The target is a four helix bundle protein from the Patescibacteria group.

Target sequence: MLSKITSFKDLEIWQEAHGLVLEIYRITKSFPVEEIYGLTSQIRRSAVSVAACIVEGHSRNTTKEFIKFLFDARGSCAETKYHLLLSKDLGYISFEEFENLNNRYEILGKRINSLINSLEKNSN

Starting minibinder sequence: DNEILESLRKLLIKAGELGAVSEADAEELFSKYESGSLSFTEVMKEFQDLSEKKMAEEAAANQ

Predicted complex (target, then binder):
């Protein structure tokens, strides 16, 4: 049996979540200063939470604990998508920026959900 | 964990290049993670706090 690193789905999901943090930081740099502790802070926090929950869950000793953190990551993914939508509706990001990042979070959420389903099936 | 370490290093370097945090702060955060002083989650929380402080300072300077 290979090490934790051979869980390629876990690594790819985390790498995408991590890369998305950089993109969120890039697009929010130009948000209005009034949002520093509002939307800017909230979207950055939720984006970081996706990556952090995956790492935290991956480091746990049991599949049950891993699944728990993956549920949290999925929730943070949905929260980030809401913040992206709000950012577009307020005119802070373009429709093109919104579509690109929203689609990436949509795919990431589906991958997290697929991993949860796989882990739950193995724990029957 | 070398992969997590390397990915964090790349993120912090890129964040410094983007101006989200100072390059000095990015180097200090990486050192704290590498030495075990901070967990990944703690590093990312401190990273966000530093970035918010920098952004607020820049906003004040641009009045």
């Amino acid at each position: 049996m290979l090490s934790k690193i051979t869980s390629f789905k876990d690594l790819e999901i985390w790498q995408e979540a991590h890369g998305l943090v950089l993109e969120i930081y890039r697009i929010t740099k130009s948000f209005p200063v009034e949002e520093i502790y509002g939307l800017t802070s909230q979207i950055r926090r939720s984006a970081v939470s996706v990556a952090a929950c995956i790492v935290e869950g991956h480091s746990r000793n049991t599949t049950k604990e891993f699944i728990k953190f993956l549920f949290d990551a999925r929730g943070s993914c949905a929260e980030t998508k809401y913040h992206l939508l709000l950012s577009k509706d307020l005119g802070y990001i373009s429709f093109e920026e919104f579509e690109n990042l929203n689609n990436r979070y949509e795919i990431l959420g589906k991958r997290i959900n697929s991993l949860i389903n796989s882990l739950e099936k193995n724990s029957n | 964990d070398n992969e997590i370490l390397e990915s964090l290093r790349k993120l912090l370097i890129k964040a410094g290049e983007l101006g989200a945090v100072s390059e000095a702060d990015a180097e200090e955060l990486f050192s704290k993670y590498e030495s075990g002083s901070l967990s990944f989650t703690e590093v990312m929380k401190e990273f966000q706090d530093l970035s918010e402080k920098k952004m607020a300072e820049e906003a004040a300077a641009n009045q």

All structures and outcomes here are computed predictions, untested by experiment.

M55W with A59M leaves a far weaker predicted binder. In the starting design, Met55 on the binder's third helix rests against target Ile36 and Thr40, and Ala59 meets target Val33. The candidate cannot be placed reliably on the target. Both mutations add bulk, so crowding is plausible, though neither can be blamed individually. The starting sequence remains the working design.

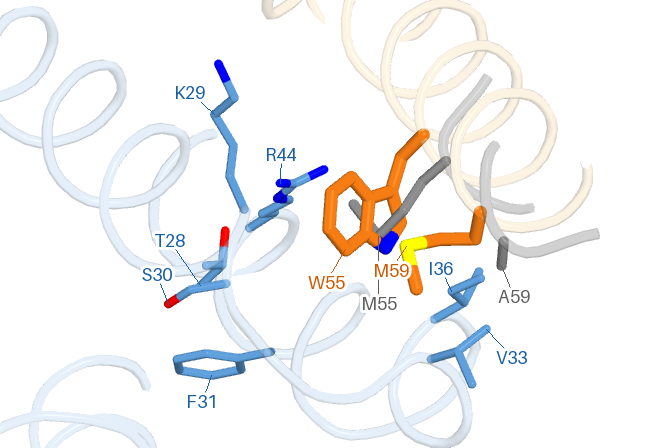
M55W and A59M near target Val33 and Ile36, with old side chains in gray, new ones in orange and target residues in blue. Each close-up shows one of several predicted models, with close polar atoms joined by dashes; the description keeps to bonds found in a majority of the models.

The next candidate combines F40V and S51R, and is predicted to bind far more loosely than the working design. On the third helix, binder Phe40 lies against target Trp14, His18, Ala52 and Val55, while Ser51 hydrogen bonds to target Arg44. Valine gives up a broad ring, and arginine brings positive charge toward Arg44. Either could hurt, but no dependable bound structure emerges to tell us. Both are discarded.

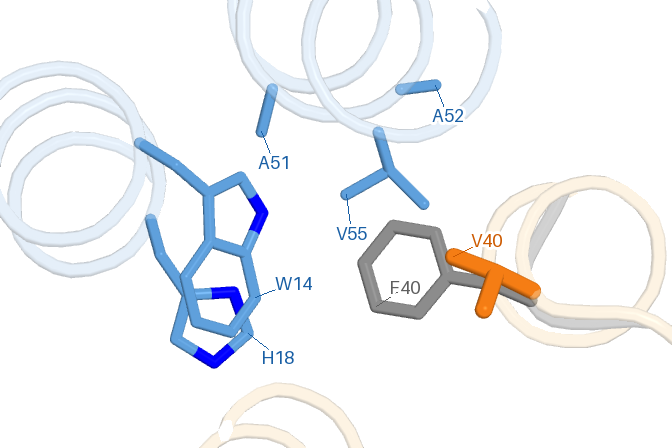
F40V, overlaid on the earlier design's pose, beside target Trp14, His18 and Val55.

Once Q48E and E52Y are introduced, predicted binding becomes much weaker. Binder Gln48 hydrogen bonds to the backbone of target Ser41 and lies along Arg44 and Arg45. One turn along, binder Glu52 touches target Tyr37 and also hydrogen bonds to Ser41. The candidate's placement is uncertain, perhaps because both partners of Ser41 change together, and it is set aside.

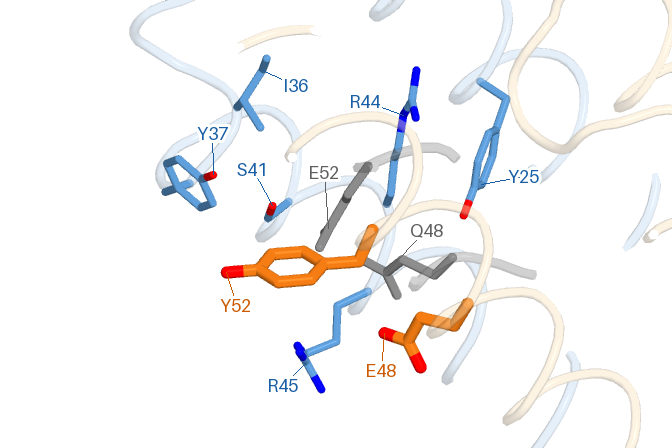
Q48E and E52Y near target Tyr37, Ser41, Arg44 and Arg45.

With E3M, predicted affinity is probably indistinguishable from that of the working design. Glu3, early in the binder's first helix, touches target Leu11, whereas methionine only grazes target Trp14 and Gln15. A greasier side chain presumably earns little unless it becomes buried. Glu3 stays.

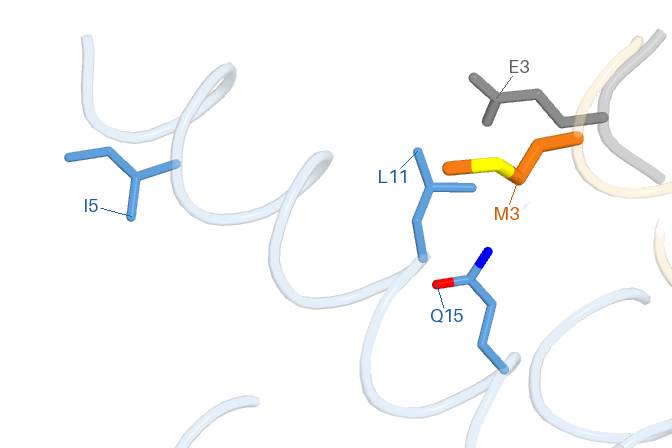
E3M beside target Leu11 and Gln15.

Compared with the working design, the binder carrying M44D shows a large loss of predicted affinity. Met44, on the third helix, makes a hydrophobic contact with target Val48. With aspartate, no reliable complex is obtained. A short, charged group is costly to strip of water and gains nothing from valine in return, which likely explains the loss. Met44 is retained.

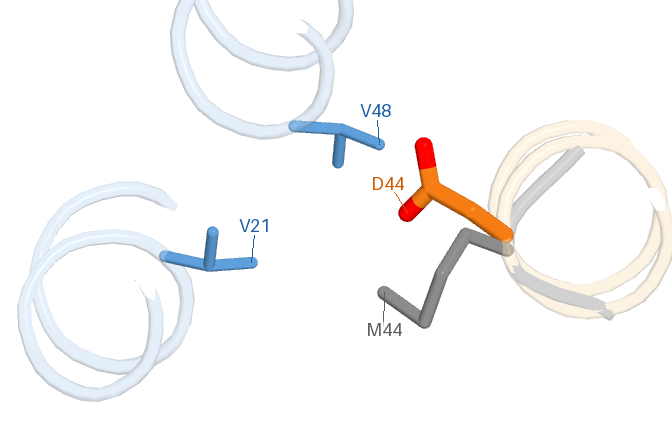
M44D, overlaid on the earlier design's pose, near target Val21 and Val48.

A56F with A59V leaves a weaker predicted binder. Near the end of the third helix, binder Ala56 just brushes target Ile36 and Tyr37, and Ala59 sits against target Val33. The candidate's binding mode is unresolved. Larger side chains may fit poorly here, and valine is also less suited to a helix than alanine, but the two effects cannot be separated. Both alanines stay.

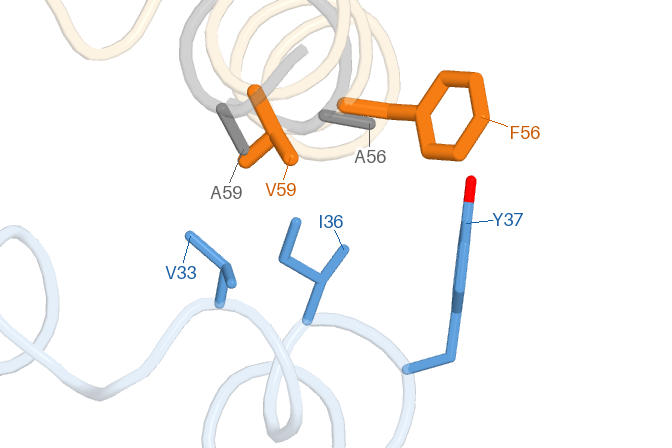
A56F and A59V near target Val33, Ile36 and Tyr37.

The candidate with F40H is predicted to bind more loosely than the working design. Histidine keeps the contact with target Val55 but loses those that phenylalanine makes with Trp14, His18 and Ala52. Its smaller, more polar ring apparently covers this patch less well, so the mutation is rejected.

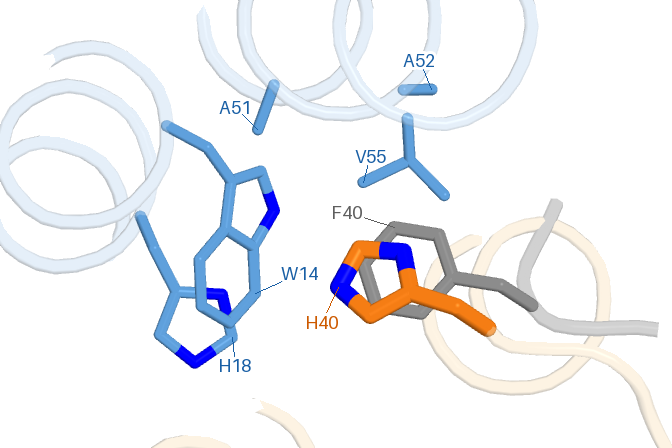
F40H among target Trp14, His18, Ala52 and Val55.

Once E52N is introduced, the design becomes a far weaker predicted binder. Binder Glu52 reaches target Tyr37 and Ser41, but the asparagine version has no trustworthy bound structure. Asparagine is shorter, uncharged and less favorable in helices, so it may miss Ser41 and suit the nearby target arginines less well. Glu52 is kept.

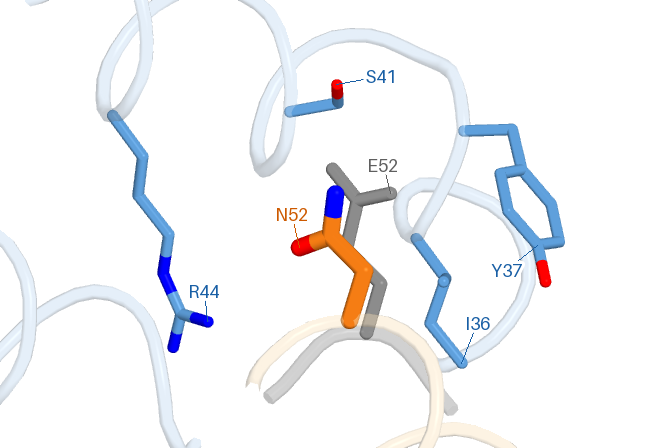
E52N near target Tyr37, Ser41 and Arg44.

With Q48L, the prediction is for tighter binding than the working design. Leucine gives up glutamine's hydrogen bond to the target Ser41 backbone, keeps contact with Arg44 and Arg45, and adds Tyr25 and Val48. Arginine has a hydrocarbon stem beneath its charged tip, so this site can plausibly reward a nonpolar side chain.

The neighbors adjust too. Binder Ser51 switches its hydrogen bond from target Arg44 to Tyr25, binder Ala20 settles against that tyrosine, and binder Asp49 forms a salt bridge with target Arg45. Q48L enters the working design.

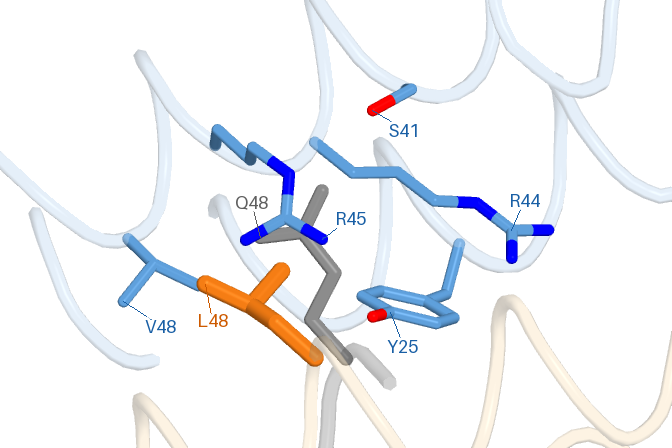
Q48L among target Tyr25, Ser41, Arg44, Arg45 and Val48.

Relative to the working design, the binder carrying K14I and D49S shows a large drop in predicted affinity. On the first helix, Ile14 touches target Leu22 just as lysine does, while on the third, Ser49 loses the salt bridge to target Arg45. Binder Leu48 and Ser51 both let go of target Tyr25, with Ser51 returning to Arg44, and binder Thr41 loses target Ala52. This wider shift may matter, but it cannot be assigned to either mutation. Neither is adopted.

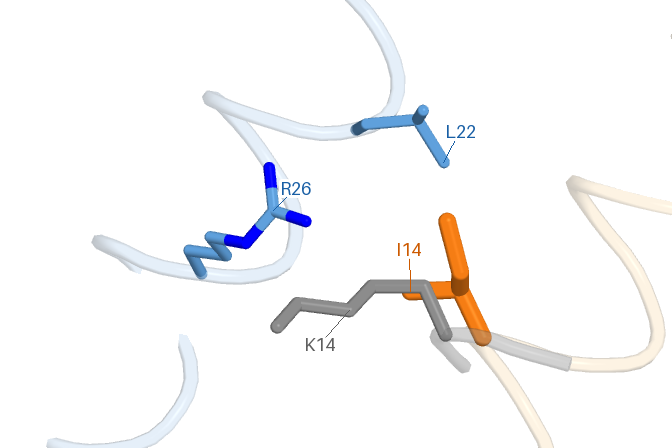
K14I beside target Leu22 and Arg26.

L18M with A24E leaves a much stronger predicted binder. Met18, on the first helix, preserves leucine's backbone hydrogen bond to target Lys29 and adds contacts with Tyr25 and Arg26. Binder position 24, on the second helix, has no consistent target contact as either alanine or glutamate. Methionine's flexible reach offers the visible explanation, although an indirect contribution from Glu24 cannot be excluded. Both mutations are carried forward.

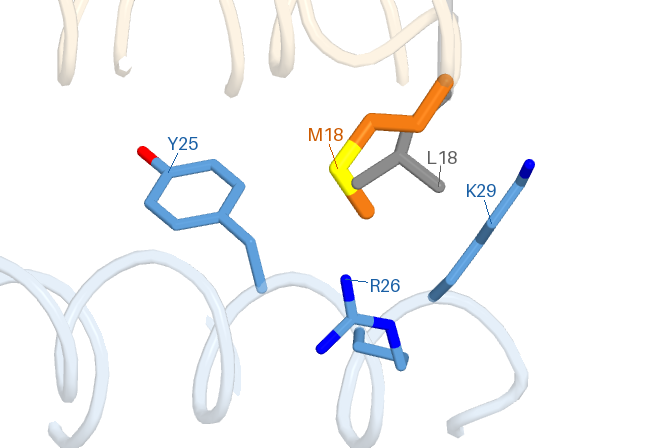
L18M beside target Tyr25, Arg26 and Lys29.

The candidate with F40Y is predicted to bind more tightly than the working design. The ring still lies against target Trp14, His18 and Val55, and touches Ala51 in place of Ala52. Tyrosine also hydrogen bonds to Trp14 and His18. Unlike histidine, it seems to supply a polar group without sacrificing the ring's coverage. F40Y joins the working design.

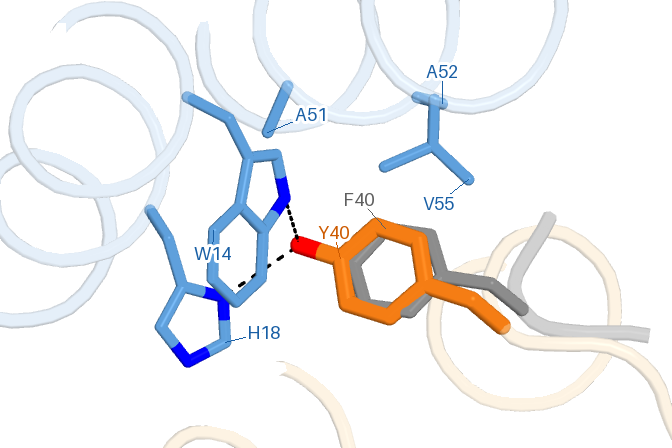
F40Y among target Trp14, His18, Ala51 and Val55.

Once E3Y is introduced, predicted binding becomes neither appreciably tighter nor weaker. Tyrosine touches target Leu11 as glutamate does, and elsewhere binder Lys14 comes close to the like charge of target Arg26. Together with E3M, this suggests that position 3 is tolerant. The working design keeps Glu3.

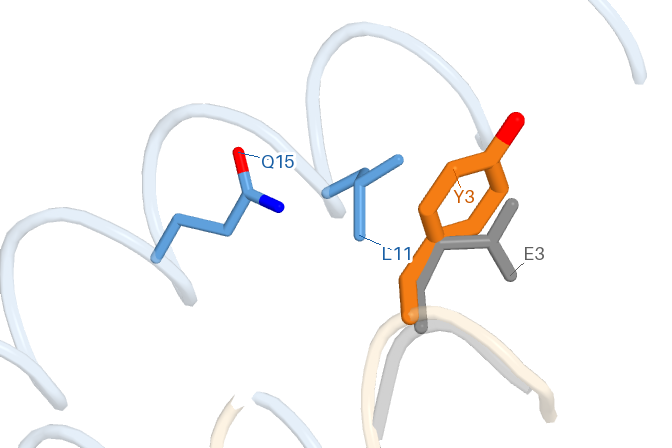
E3Y beside target Leu11 and Gln15.

With D49Y, predicted affinity is probably indistinguishable from that of the working design. The salt bridge to target Arg45 disappears, tyrosine finds no lasting contact, and binder Lys14 again approaches target Arg26. The bridge therefore looks dispensable, which cautions against blaming its loss alone for the result of K14I with D49S. Asp49 stays.

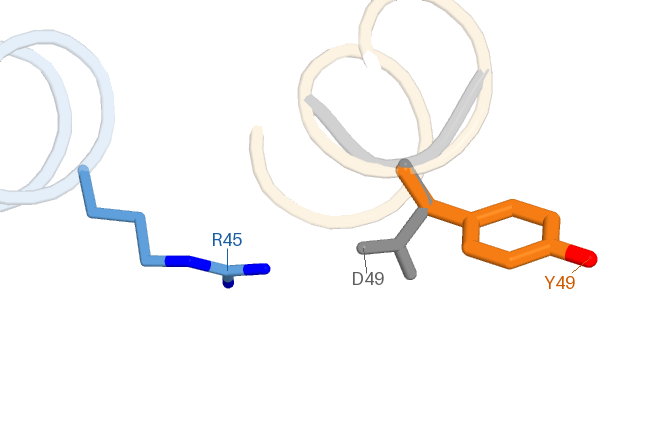
D49Y near target Arg45.

Compared with the working design, the binder carrying G19Q and F47Y shows a large loss of predicted affinity. Binder position 19, in a loop, has no steady target contact before or after, and position 47, on the third helix, meets target Tyr25 with either ring. Elsewhere, binder Leu11 loses target Val21, binder Tyr40 loses target Ala51, and binder Ser51 gains a hydrogen bond to target Arg44. The mutated residues' own contacts do not explain the result. The loop may need glycine's flexibility, or the added hydroxyl may be poorly accommodated. Both mutations are dropped.

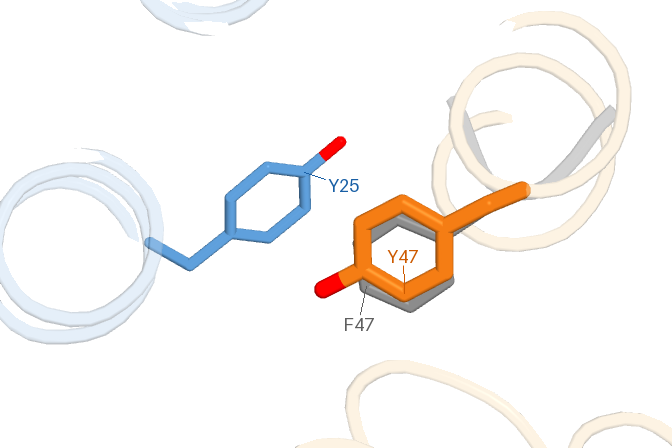
F47Y beside target Tyr25.

M55L leaves an about equally good predicted binder. Leucine keeps methionine's contact with target Ile36 but not with Thr40, suggesting that a similarly sized hydrophobic side chain is sufficient here. The working design retains Met55.

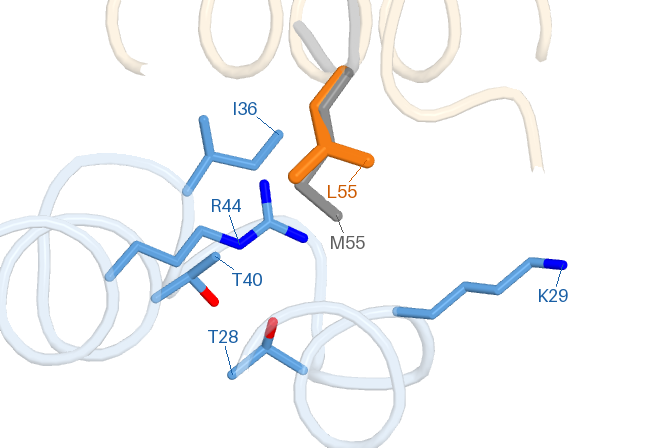
M55L near target Ile36 and Thr40.

The candidate combining Y40F and L48Q is predicted to bind far more loosely than the working design. Phe40 covers much the same surface but loses the hydrogen bonds to target Trp14 and His18. Gln48 regains the target Ser41 backbone but gives up Val48. Binder Ala20 and Ser51 release target Tyr25, and the Asp49 salt bridge breaks. Undoing both mutations thus agrees with their separate earlier gains, and the reversal is rejected.

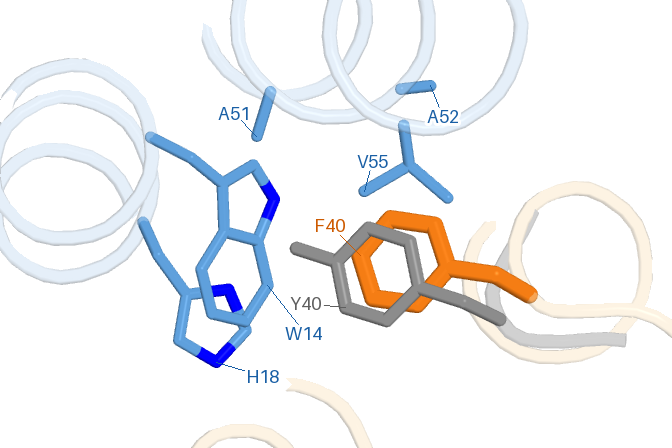
Y40F among target Trp14, His18, Ala51, Ala52 and Val55.

The best design overall carries L18M, A24E, F40Y and Q48L. It is predicted to bind far better than the starting design, with a confidently modelled interface.

Final sequence: DNEILESLRKLLIKAGEMGAVSEEDAEELFSKYESGSLSYTEVMKEFLDLSEKKMAEEAAANQ

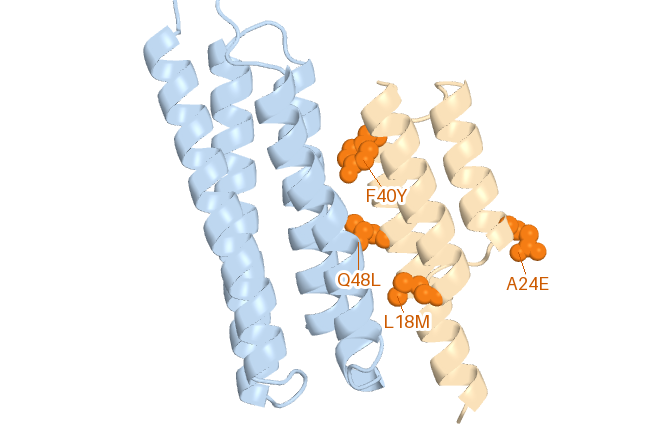
The whole final complex, with the target in pale blue, the binder in pale orange and side chains that differ from the start as orange spheres.

Against this target, the predictions favor an interface carried by the binder's first and third helices. Position 40 does best with tyrosine, a broad ring that can also hydrogen bond to target Trp14 and His18. Position 44 favors hydrophobic methionine against target Val48, and position 48 favors leucine between that valine and target Arg44 and Arg45. Position 52 favors glutamate, which in the final model reaches target Tyr37, Ser41 and Arg45. Binder Met18, Ala20, Phe47 and Ser51 gather around target Tyr25, though the gain with Met18 is seen only alongside Glu24. Binder positions 3, 49 and 55 tolerate the single mutations tried without improving.

The predictions argue against histidine at binder position 40, aspartate at 44 and asparagine at 52. On the evidence of paired mutations only, they also discourage extra bulk at 55, 56 and 59, and changing Gly19 with Phe47 or Lys14 with Asp49.